# Designing a minibinder for a DUF2314 protein

The target is the DUF2314 domain-containing protein from Agrilactobacillus, or possibly one domain of it.

Target sequence: MAYTLLNRTTLEKADHPSELQLATIDDKMTMVKLGFKAADGSLERMWVKVEAINGDQYRGKLINIPDRIEGLSEGDELNFTKDNIIAINNPQITYECKCADA

Starting binder: NNYFRLTMPKKLLKTLLRRARKLKSSEADIQKQAMEFAAQYIEKRGATRKIMTDPATGKRWRVIVEVDGDTITIEAREIN

Backbone model:
Amino acid sequence: MAYTLLNRTTLEKADHPSELQLATIDDKMTMVKLGFKAADGSLERMWVKVEAINGDQYRGKLINIPDRIEGLSEGDELNFTKDNIIAINNPQITYECKCADA
Amino acid sequence: NNYFRLTMPKKLLKTLLRRARKLKSSEADIQKQAMEFAAQYIEKRGATRKIMTDPATGKRWRVIVEVDGDTITIEAREIN
Repeated sequence: MAYTLLNRTTLEKADHPSELQLATIDDKMTMVKLGFKAADGSLERMWVKVEAINGDQYRGKLINIPDRIEGLSEGDELNFTKDNIIAINNPQITYECKCADA
Repeated sequence: NNYFRLTMPKKLLKTLLRRARKLKSSEADIQKQAMEFAAQYIEKRGATRKIMTDPATGKRWRVIVEVDGDTITIEAREIN
């Protein structure tokens, strides 16, 4: 297996998208960042253009060029889940939250 | 105190709220369904702000909405 995808639950809560942010994902203008863990253990954080959404399952196209993952190229399609998403970009949406209750 | 602001096309907001019902729904119940779709869209377009009480928690929120064409901004701040 040339890579695995990082699961956002292994990150601190402040370092991954909130549920509201995840709900903003569309299949028109949204890119998401995924963590690609190569066989040698290195991590590449790359952007994927979202093309299809089915519940919390996604399909998208890689828009960065991998440095260390053989068999993965810019433009390749891949499937992922909301647990793999570590950042979101959609130019039509701005969301900020200051939720201080601990 | 809790605070959020969300700006997006109105049509996309409706889609977001429908989709949120199928997801886990947290982050304060998708911020109380985007403050009950911005206080029923500004009580039918008359005002820009409203105080709302969440009946489940007793928390009160000041909700402010602005509309610019097809784009809506919802701002909510928890008060006391």

All structures here are models, and their effects on binding are computed from those models rather than measured.

## Candidate 1: D54N

Binder D54, in strand 2, has no stable contact with the target. What happens when it loses its charge?

Result: Predicted binding is improved, and the candidate becomes the template for further mutations. N54 makes no stable contact either. Elsewhere, binder L12 and R19 gain packing with target Q92 and A23, while binder Y3 and E27 lose some interactions. The contacts offer no clear explanation for the gain.

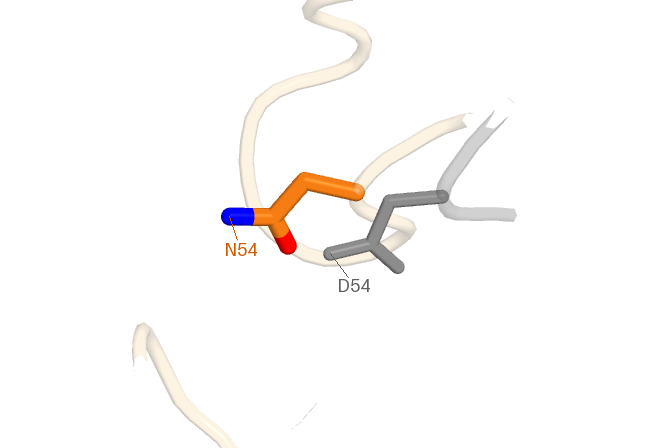
D54N, with the old binder superimposed on the new pose and no target residue close enough to draw; close-ups show old side chains in gray, new ones in orange and target residues in blue. Only one of the repeated predictions is pictured each time, with dashes for its possible hydrogen bonds; only those that persist from model to model count as bonds in the text.

## Candidate 2: F4W+L6I+K11R+R19K

In binder strand 1, F4 rests against target C97 and L6 against target Y95. In helix 1, K11 has no lasting contact and R19 meets target A23. How do these conservative swaps fare?

Result: The set is predicted to boost binding and joins the template. W4 adds target L20 to its partners, I6 adds I93, and R11 grazes Q92. K19 stays against target A23 and hydrogen-bonds to the backbone of A23 and I25, as arginine did in the starting design. Broader hydrophobic contact may help, but no single mutation can be credited.

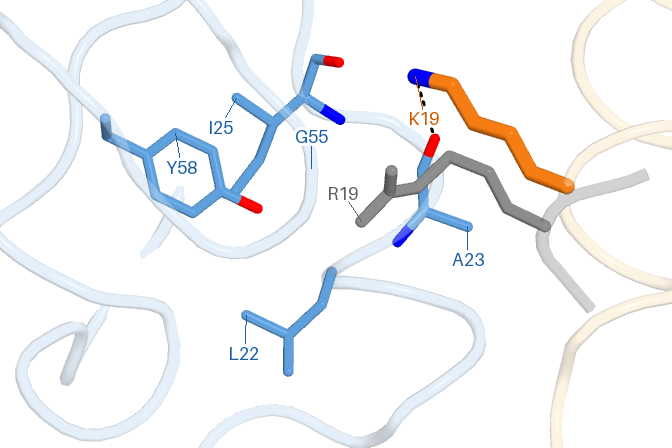
R19K with target L22, A23, I25, G55 and Y58.

## Candidate 3: S25K

Binder S25, in the loop between helices 1 and 2, only brushes target E19. What does a lysine do beside this acidic residue?

Result: Predicted binding is sharply reduced, and the template stands. K25 forms no salt bridge or other stable contact. Despite some gains elsewhere, binder W4, L16 and Q31 all lose touch with target L20, suggesting that the longer side chain shifts how the binder sits.

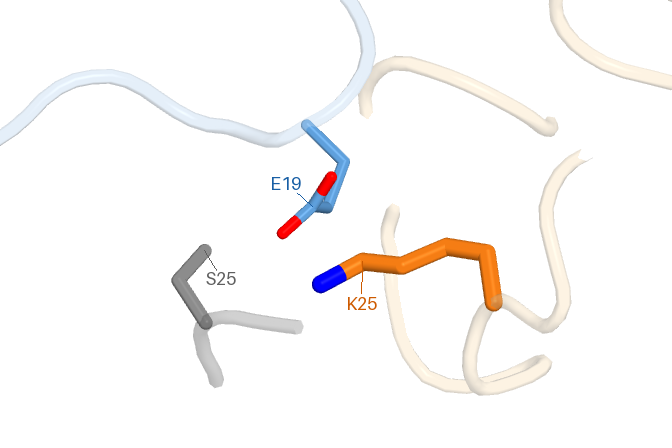
S25K with target E19, the old binder superimposed on the new pose.

## Candidate 4: Y3W+P9L+R11Q

Binder Y3 lies against target K98 and pairs with its backbone. At the other end of strand 1, P9 meets target Q92, which R11 also grazes. What follows from changing all three?

Result: The combination is predicted to diminish binding greatly and is dropped. W3 keeps the backbone pairing and adds target E96, but L9 only skims Q92 and Q11 has no stable partner. Binder W4 and L16 leave target L20, and binder I6 leaves I93. That lost hydrophobic contact may explain the decline, whichever mutation causes it.

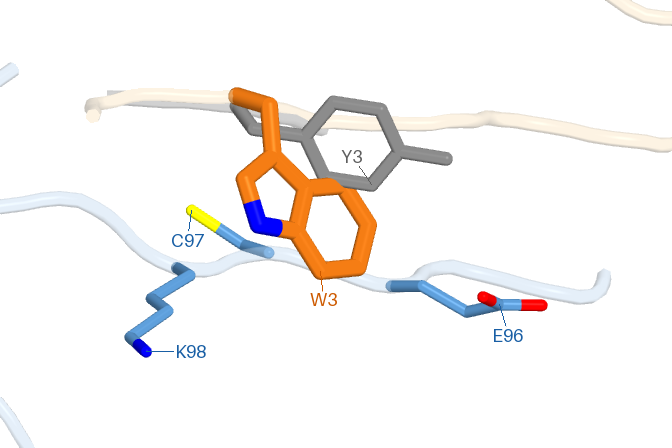
Y3W with target E96, C97 and K98, the old binder superimposed on the new pose.

## Candidate 5: K19T

Binder K19 touches target A23 and hydrogen-bonds to the backbone of A23 and I25. How does a short polar side chain compare?

Result: Predicted binding is strongly reduced, so lysine stays. T19 still touches target A23, but the hydrogen bonds vanish. Lysine's long, positively charged side chain probably reaches backbone carbonyls at the end of the target helix that threonine cannot.

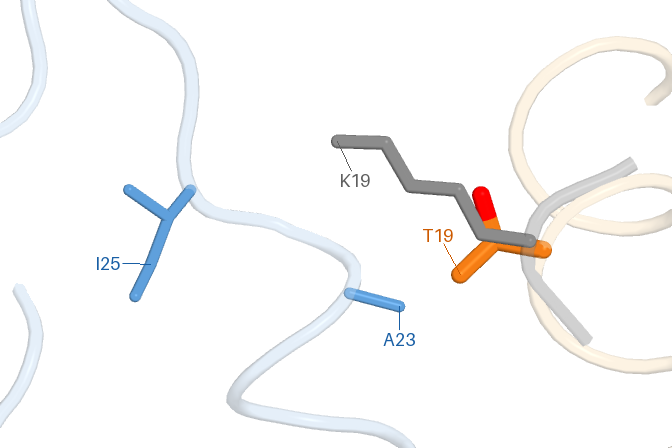
K19T with target A23 and I25.

## Candidate 6: K19Y

The template still has K19 bonded to the backbone of target A23 and I25. What about tyrosine, which is long and has a hydroxyl?

Result: This mutation is predicted to diminish binding severely, and K19 is retained. Y19 lies against target D26 and I53 without the backbone bonds, while binder L16 and L23 lose target L20 and E19, respectively. Taken with threonine, this suggests that the site needs a flexible, positively charged donor, and that length alone is insufficient.

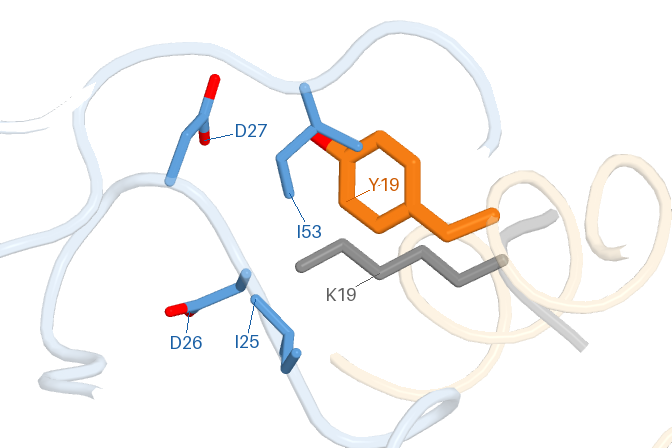
K19Y with target I25, D26, D27 and I53, the old binder superimposed on the new pose.

## Candidate 7: A20V

Binder A20, in helix 1, has no regular partner on the target. What does a slightly larger hydrophobic residue do here?

Result: Predicted binding is improved, and V20 enters the template. It lightly contacts target L20, while binder R5 loses its packing with target E96. Valine may fill a little space beside the leucine, though so faint a contact is weak evidence.

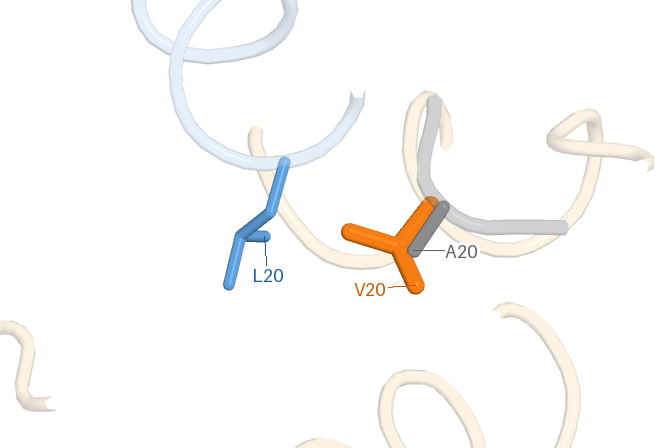
Binder mutation A20V with target L20.

## Candidate 8: W4V+R5N+Q31F

Binder W4 and Q31, the latter in helix 2, both lean on target L20. Binder R5 pairs with the backbone of target E96 and forms a salt bridge to its side chain. What is the effect of replacing them together?

Result: Predicted binding is reduced, and none of the mutations is kept. F31 maintains contact with target L20, but V4 meets Y95 and C97 instead. N5 keeps the backbone bond without the salt bridge, and binder I6 loses target I93. Thinner hydrophobic packing is a plausible cause, but the mutations' effects cannot be separated.

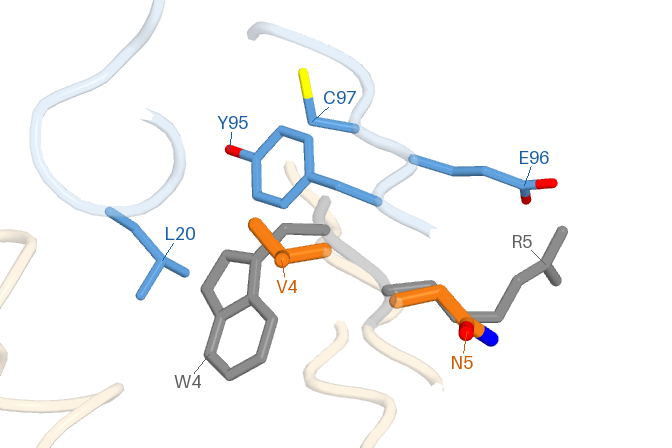
W4V+R5N with target L20, Y95, E96 and C97.

## Candidate 9: T7S+L12T+Q31H

Binder T7 pairs backbones with target T94, binder L12 in helix 1 covers target Q92 and I93, and binder Q31 meets target L20. How does this set of polar replacements do?

Result: It is predicted to diminish binding, leaving the template as it was. S7 and H31 preserve the old contacts, while T12 keeps target I93 but loses Q92. The shorter residue at 12 may cover less surface, and serine favors strands less than threonine does; either could contribute.

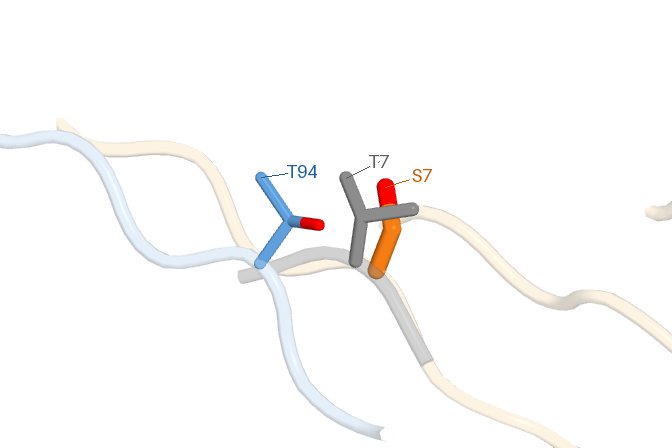
T7S with target T94.

## Candidate 10: I6K+L16Q+L23I

Binder I6 sits against target I93 and Y95, binder L16 in helix 1 against target A23 and T24, and binder L23 in the following loop against target E19. What happens when the first two become polar and the third changes shape?

Result: Predicted binding is greatly reduced, and the candidate is discarded. The model cannot place this binder reliably, so its contacts are unknown. Burying a charge and an amide where hydrophobic residues sat would be costly, which may account for the outcome.

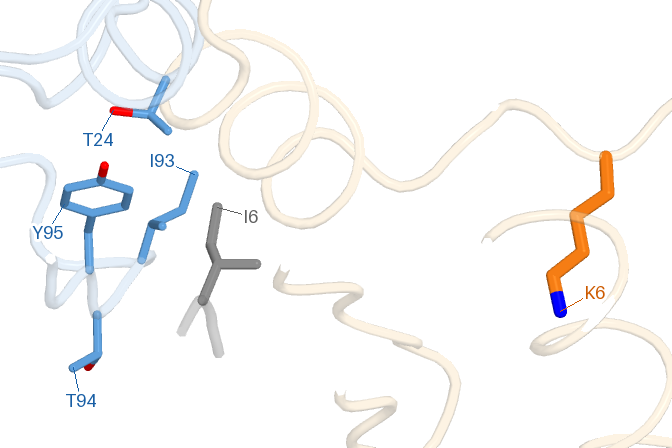
I6K with target T24, I93, T94 and Y95, the variant superimposed on the earlier design's pose.

## Candidate 11: N2V+Y3F+V20K+M35D

Binder N2 skims target K98, C99 and A100, and binder Y3 pairs with and rests against K98. Binder V20 and M35, the latter in helix 2, lie at the fringe of target L20. How do these four substitutions fare?

Result: Together they are predicted to diminish binding drastically, so the template holds. The pose is too uncertain to assign contacts. Charges beside the hydrophobic target L20 are a likely problem, although the mutations at 2 and 3 cannot be ruled out.

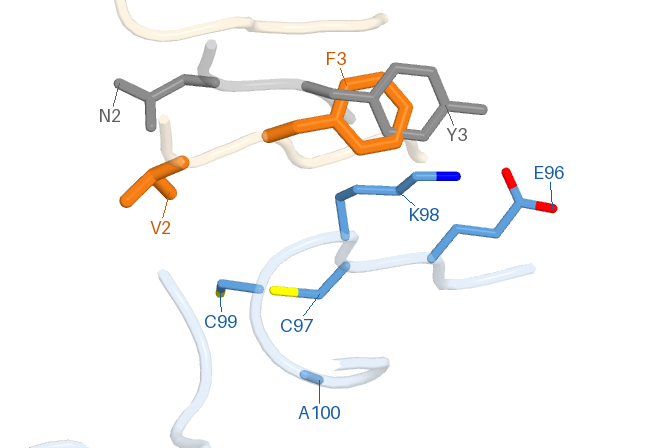
N2V+Y3F with target E96, C97, K98, C99 and A100.

## Candidate 12: R5I

Binder R5 holds target E96 through backbone pairing and a salt bridge. What does isoleucine alone do here?

Result: Predicted binding is essentially unchanged, and the template keeps R5. I5 preserves the backbone bond, and binder Y3 gains a hydrogen bond to target E96. The salt bridge appears dispensable, perhaps because Y3 compensates or isoleucine suits a strand. Its loss is therefore a doubtful explanation for candidate 8.

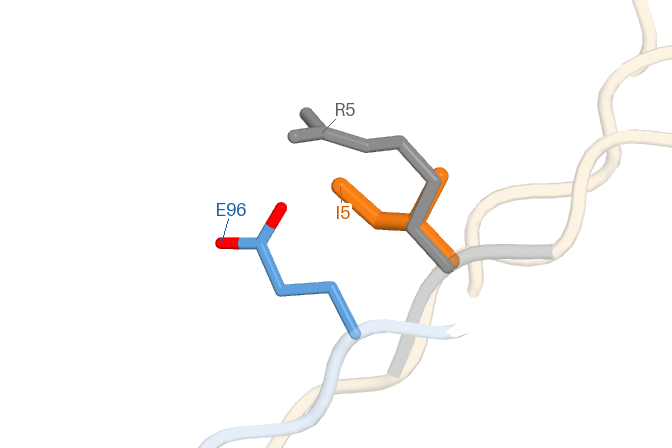
R5I with target E96.

## Candidate 13: Q31Y+M35F+E66I

Binder Q31 contacts target L20, and binder M35 just reaches it. Binder E66, in strand 3, has no stable target contact. What do two aromatic rings and an isoleucine change?

Result: Predicted binding is improved, and all three mutations are carried forward. Y31 spans target E19 and L20, F35 settles against L20, and I66 stays out of contact. The rings probably bury target L20 more fully, though an indirect contribution from I66 remains possible.

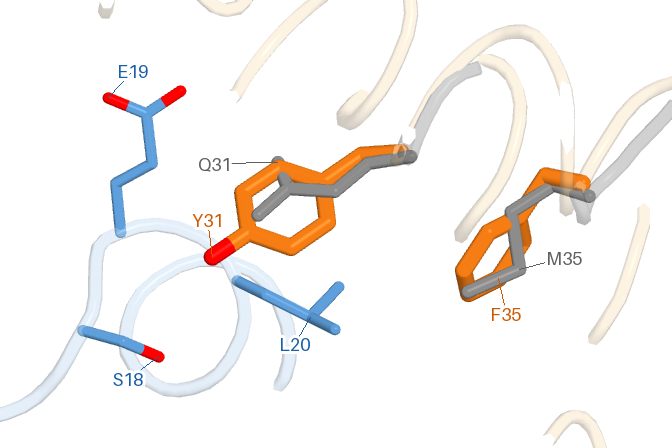
Q31Y+M35F with target S18, E19 and L20.

## Candidate 14: K50R

Binder K50, in strand 2, has no persistent target contact. Does the choice of basic residue matter?

Result: The swap leaves predicted binding about unchanged and is not adopted. R50 also lacks a stable partner, and keeping the same charge away from the interface would be expected to alter little.

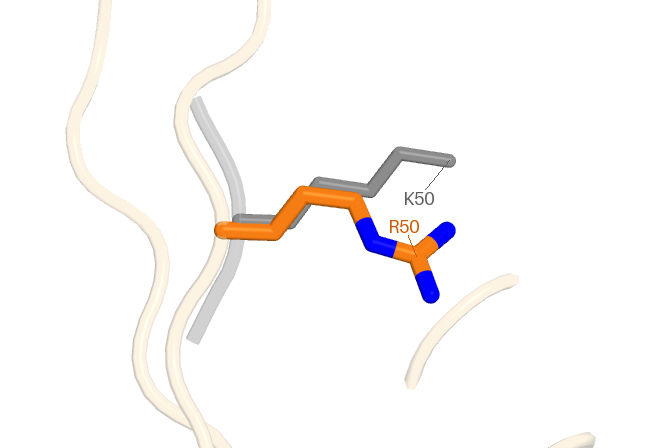
K50R, with no target residue near enough to draw.

## Candidate 15: R5Y+I6L+L16Y

Binder R5 pairs with and lies against target E96, binder I6 meets target I93 and Y95, and binder L16 meets target A23 and T24. What comes of two tyrosines and a leucine?

Result: Predicted binding is heavily reduced, and the template is retained. Yet Y5 keeps its contacts, L6 adds target L20, and Y16 adds target I93 plus hydrogen bonds to N90 and the T24 backbone. Binder K24 also gains a bond to target E19, while binder L12 loses target I93. The bulky Y16 may crowd L12 aside, but the contacts do not readily explain so large a decline.

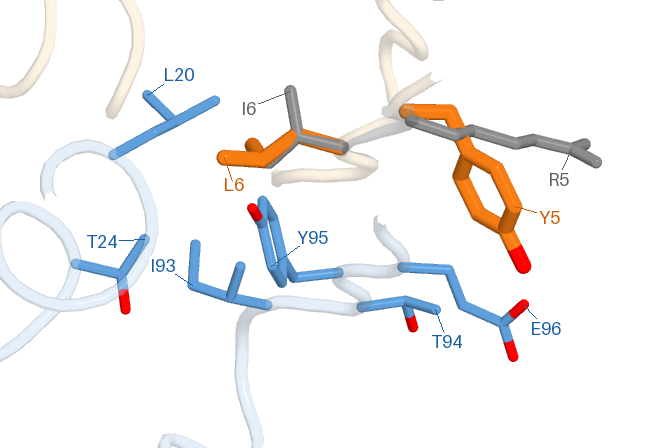
R5Y+I6L with target L20, T24, I93, T94, Y95 and E96.

## Candidate 16: W4D

Binder W4 bridges target L20 and C97. What happens with a small acidic residue in its place?

Result: Aspartate is predicted to diminish binding greatly, so W4 remains. D4 hydrogen-bonds to target S18 and still touches L20, but leaves C97. Binder I6, L12 and L16 lose target I93, Q92 and A23, respectively. As valine hinted in candidate 8, a large hydrophobic side chain here seems to support the neighboring contacts.

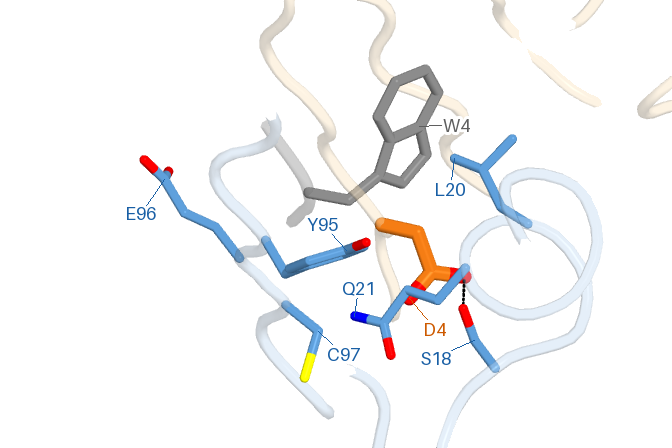
W4D with target S18, L20, Q21, Y95, E96 and C97.

## The best design

Candidate 13 is best overall, with a confidently modelled interface and greatly improved predicted binding over the start. It carries F4W+L6I+K11R+R19K+A20V+Q31Y+M35F+D54N+E66I.

Final binder: NNYWRITMPKRLLKTLLRKVRKLKSSEADIYKQAFEFAAQYIEKRGATRKIMTNPATGKRWRVIVIVDGDTITIEAREIN

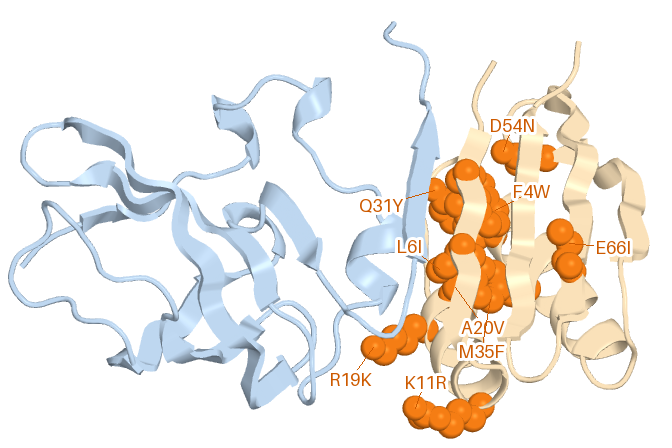
The final complex, with the target pale blue, the binder pale orange and side chains that differ from the start as orange spheres.

## What this target wants

The predictions favor a binder strand paired with the target's, with binder positions 3, 5 and 7 bonding to the backbone of target K98, E96 and T94. The salt bridge from position 5 appears optional.

They also favor hydrophobic cover for target L20 and the nearby strand residues. Binder W4 bridges target L20 and C97, I6 covers I93 and Y95, and L12 and L16 extend the packing to Q92, A23 and T24. Binder V20 and the aromatic pair Y31 and F35 surround target L20. Apart from positions 4 and 20, these preferences rest on combined mutations.

At binder position 19, the predictions favor a long, positive side chain that reaches the backbone of target A23 and I25. At 25, they prefer the small serine, which hydrogen-bonds to target E19 in the final model.

The predictions argue against threonine or tyrosine at binder position 19, lysine at 25, and charges in the hydrophobic patch, most clearly at 4. Extra contacts alone do not ensure better predicted binding, particularly when existing packing is lost.